Researcher: The target is dynein axonemal light chain 1, with this sequence: MAKATTIKEALVKWEEKTGEKANDATAVKLYGQIPPIEKMDASLSNLVNCERLSLSTNCIEKIANLNGLKNLKILSLGRNNIKNLNGLEAVGDTLEELWISYNLIEKLKGIHVMKKLKVLYMSNNLVKEWGEFLKLADLPSLVDLVFVGNPLEEKYSADGNWIEEATKRLPKLKKLDGNPVIKQEEETEGES

The starting minibinder is: MEEIFNQLGIKVYKISDKEFLVILKSGKTYYINKSKGYSDEIKDLIYDYLAEFLPPEVFDKLQ

All structures and binding outcomes here are predictions, with no experimental measurement behind them.

If K25S is made in the binder, would you call the result stronger or weaker?

Modeller: Stronger, by prediction. The binder's K25 sits in a loop and only grazes the target's G178, N179 and P180, while serine makes a faint contact with target K175. Shedding a long, positive side chain near a target lysine may help, but such light contacts don't establish a cause. K25S is carried forward into the parent sequence, the best design so far.

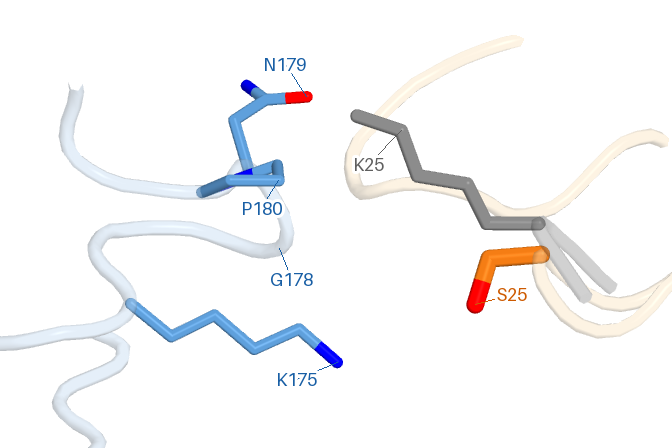
K25S is shown with the old side chain in gray, the new one in orange, and target K175, G178, N179 and P180 in blue. In every panel, a dashed line is a polar contact in that particular model; the text goes by what most predictions agree on, which may be fewer bonds.

Researcher: How's binding affected by F53K?

Modeller: Very negatively, the prediction says. In the binder's first helix, F53 rests against target Y121 and V146. Lysine loses both and just brushes target Y102. Binder Y49 also loses its packing with target W99, although binder Y47 picks up target T57. The likely problem is a charged group replacing a ring that covers a hydrophobic patch. F53 stays.

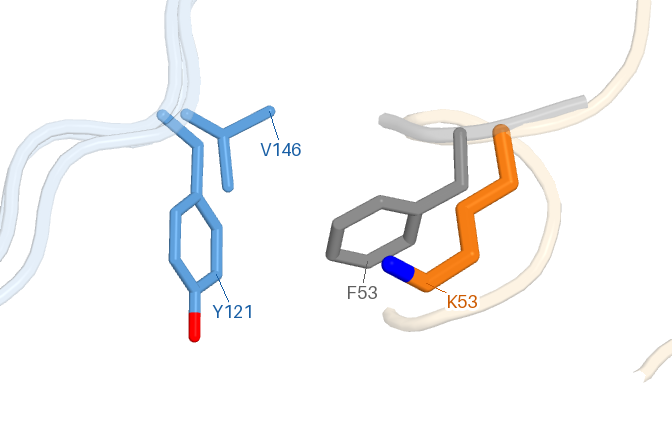
F53K is shown with target Y121 and V146.

Researcher: Does K43I reduce the binder's affinity for the target?

Modeller: Yes, predicted affinity decreases. Binder K43, in the first helix, leans on target Y31 and lies near target K17, another positive charge. Isoleucine keeps the packing and removes that possible repulsion, so the contacts don't explain the loss. The parent sequence keeps K43.

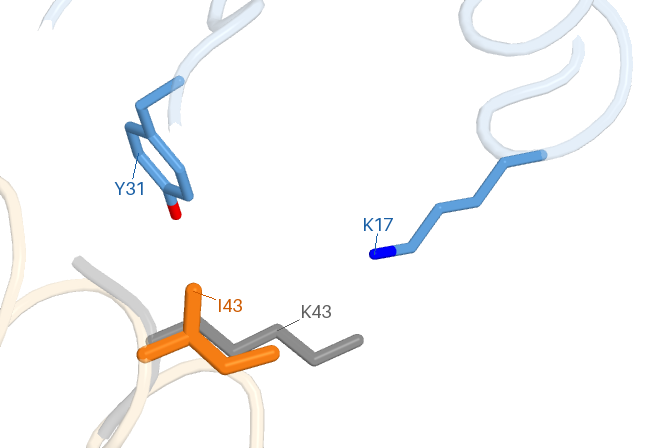
K43I is shown with target K17 and Y31.

Researcher: Would D44E make a stronger or weaker binder?

Modeller: Neither; it is predicted to be comparable. From the first helix, binder D44 forms a salt bridge with target K29 and hydrogen-bonds to target Y31. The longer glutamate preserves the bridge and a backbone hydrogen bond, trading the side-chain bond to Y31 for packing. That looks like an even exchange, and D44 stays.

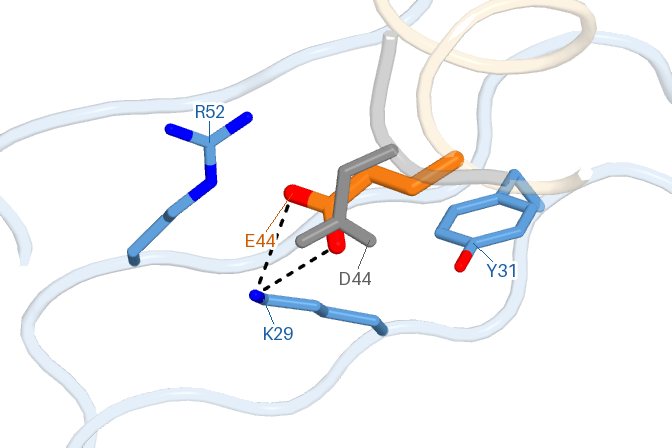
D44E is shown with target K29, Y31 and R52.

Researcher: What does Y47V do to binding?

Modeller: It improves predicted binding. Binder Y47, in the first helix, lies against target Y31, with backbone hydrogen bonds to target S56 and T57. Valine retains these and also nestles against T57. That added packing may explain the gain, even though binder F53 loses contact with target V146. Y47V joins the parent sequence.

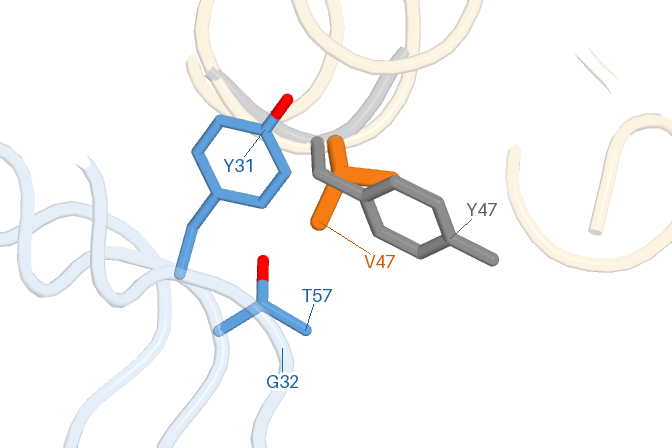
Y47V is shown with target Y31, G32 and T57.

Researcher: Does L50F reduce affinity?

Modeller: Yes, computed affinity falls sharply. Binder L50, also in the first helix, scarcely reaches target R79. With phenylalanine, a backbone hydrogen bond to R79 appears, while the one between binder V47 and target S56 disappears. These changes hardly account for so large a drop. The ring might disturb the binder's own packing, but that is conjecture. L50 stays.

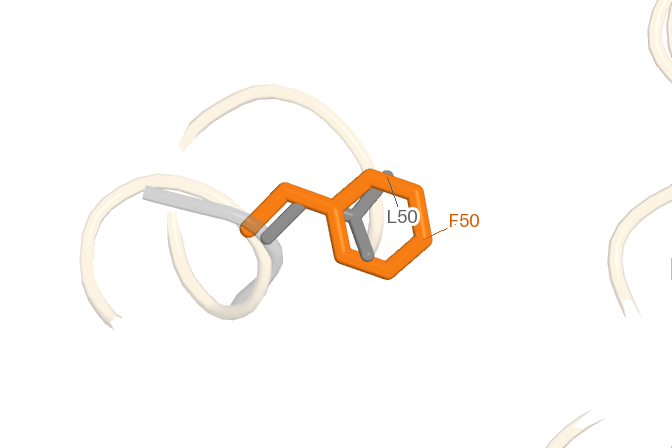
L50F is shown with no target residue close enough to be drawn.

Researcher: With E52Q, would you call the binder stronger or weaker?

Modeller: Stronger, as modelled. Binder E52 extends from the first helix against target W99, S101 and Y121. Glutamine keeps that packing and the backbone hydrogen bonds involving target S101 and S123. It gains a bond to target S56, giving up those to the backbones of target G78 and I100 and the side chain of S101. Elsewhere, binder F53 regains target V146, and binder V47 loses its backbone bond to S56.

A neutral amide is generally cheaper to bury than a carboxylate, which may suit this uncharged, polar site. The mutation is kept.

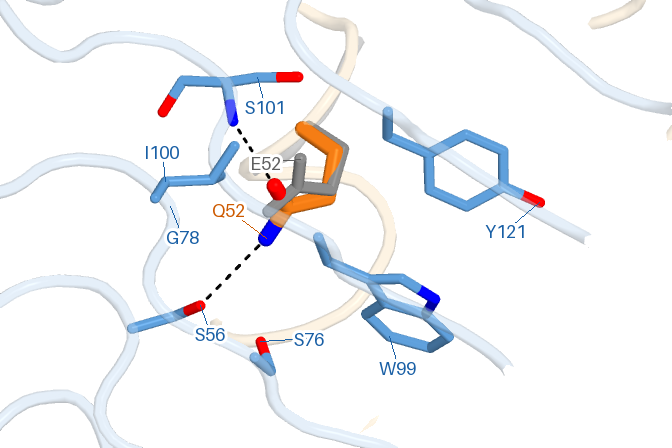
E52Q is shown with target S56, S76, G78, W99, I100, S101 and Y121.

Researcher: How's binding affected by D44K?

Modeller: Negatively, in the prediction. Lysine still touches target K29 and Y31, but loses aspartate's salt bridge and hydrogen bonds and brings a positive charge near target R52. Binder D48 also loses its salt bridge to R52 and its packing with target W99. This basic patch appears to resist another positive charge, and D44 stays.

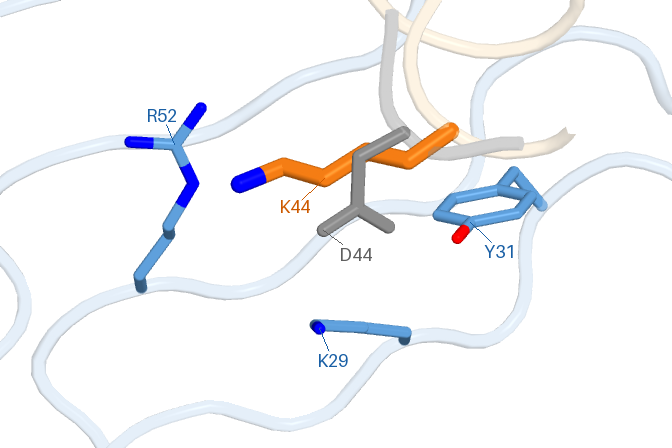
D44K is shown with target K29, Y31 and R52.

Researcher: Does K43Q lower affinity?

Modeller: No, predicted affinity holds steady. Glutamine maintains the contact with target Y31 and removes the like charge beside target K17. That suggests the repulsion costs little, perhaps because water screens it. K43 remains.

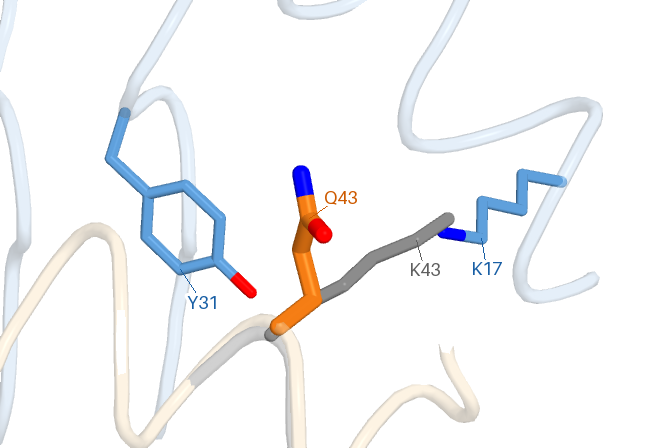
K43Q is shown with target K17 and Y31.

Researcher: Is the binder stronger or weaker with F53M?

Modeller: Neither; computed binding is much as before. Methionine covers target Y121 and V146 as phenylalanine does, and binder Q52 adds hydrogen bonds to target S76 and the backbone of target I100. Together with the lysine result, this suggests the patch needs a hydrophobic partner, which need not be aromatic. The parent sequence keeps F53.

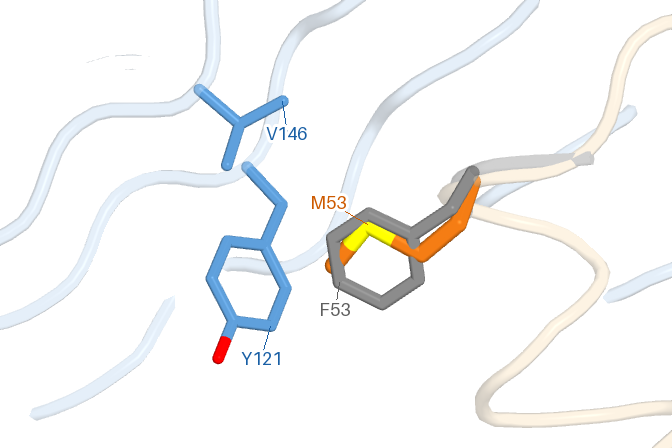
F53M is shown with target Y121 and V146.

Researcher: How's binding affected by F59Y?

Modeller: It isn't, really, according to the prediction. F59, in the binder's second helix, lies against target R79, and so does tyrosine. Either ring offers arginine a flat surface, and the hydroxyl adds no contact with the target. F59 stays.

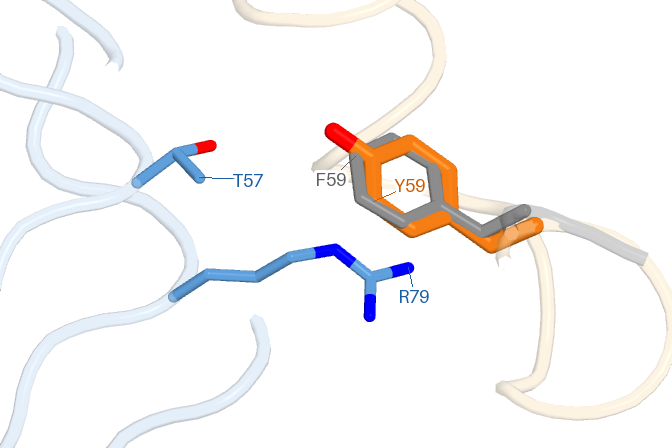
F59Y is shown with target T57 and R79.

Researcher: Does K43M cost any affinity?

Modeller: No, modelled affinity is about level. Methionine packs against target Y31 without placing a charge near target K17, and binder P56 gains contact with target Y102. Neither change brings an evident advantage, so this round leaves the parent sequence alone.

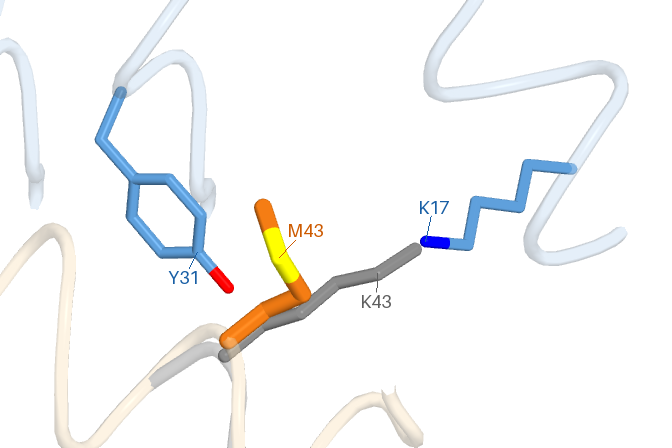
K43M is shown with target K17 and Y31.

Researcher: Would V47W give a stronger or weaker binder?

Modeller: Neither; the two are expected to bind comparably. Tryptophan preserves valine's packing with target Y31 and T57 and the backbone hydrogen bond to T57. Small size is therefore unlikely to explain valine's edge over tyrosine. Packing against both target residues fits the results better. V47 is retained.

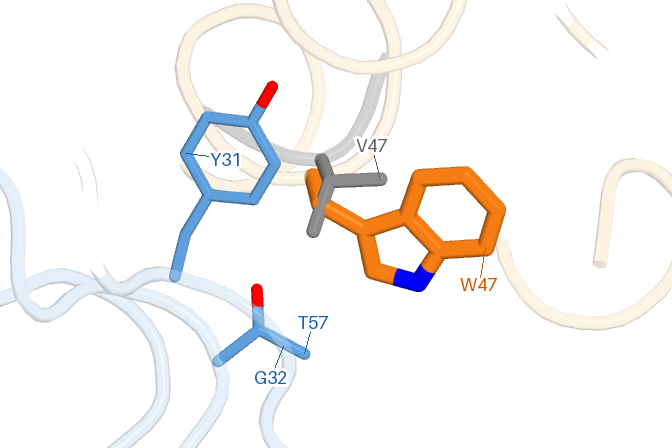
V47W is shown with target Y31, G32 and T57.

Researcher: How does binding respond to K43R?

Modeller: Hardly at all, by prediction. Like lysine, arginine rests on target Y31 and holds a positive charge near target K17. Similar chemistry plausibly gives a similar result, and K43 stays.

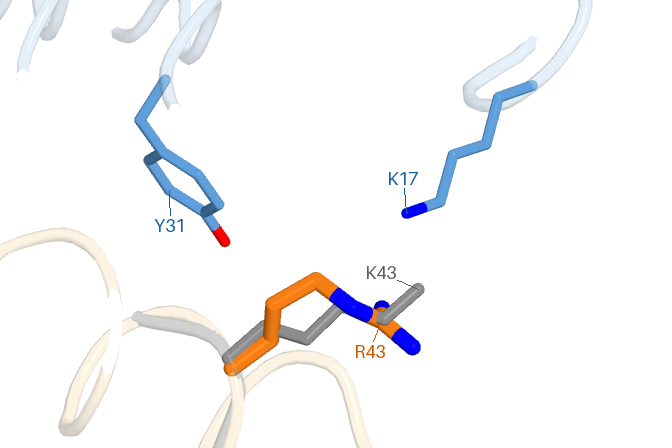
K43R is shown with target K17 and Y31.

Researcher: Does D44Y reduce affinity?

Modeller: No, predicted affinity seems steady. Tyrosine gives up the salt bridge and packing with target K29 and the side-chain hydrogen bond to target Y31, and binder K43 slips off Y31. However, tyrosine keeps its own packing and backbone bond with Y31, spreads onto target R52 and W99, and hydrogen-bonds to R52. The new contacts seem to offset the losses. D44 remains.

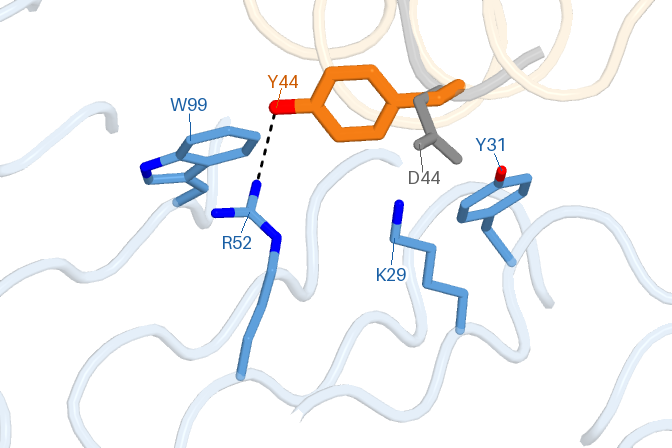
D44Y is shown with target K29, Y31, R52 and W99.

Researcher: Which design comes out best overall?

Modeller: The one carrying K25S, Y47V and E52Q. It is predicted to bind far better than the start, and its interface is modelled with confidence.

Its sequence is: MEEIFNQLGIKVYKISDKEFLVILSSGKTYYINKSKGYSDEIKDLIVDYLAQFLPPEVFDKLQ

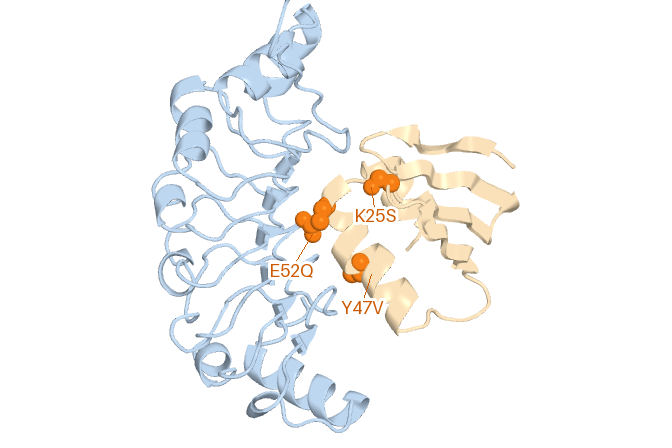
The final complex is shown with the target in pale blue, the binder in pale orange, and the side chains that differ from the start as orange spheres.

Researcher: What does this target want from a binder?

Modeller: The predictions favor an interface carried by the binder's first helix. At binder position 52, they prefer glutamine to glutamate against target W99, S101 and Y121. Position 53 suits phenylalanine or methionine over target Y121 and V146, and position 47 suits valine or tryptophan against target Y31 and T57. Position 44 takes either an acid paired with target K29 or a tyrosine reaching target R52. Position 43 accepts long, flexible side chains, positive or neutral.

Outside that helix, serine is favored over lysine at binder position 25, and phenylalanine or tyrosine serves at 59, beside target R79. Binder D40 and D48 form salt bridges with target K17 and R52 respectively, and binder L8 meets target V148 and D177, though no round tests their importance.

The predictions argue most strongly against lysine at binder position 53 and phenylalanine at 50, and also against lysine at 44 and isoleucine at 43.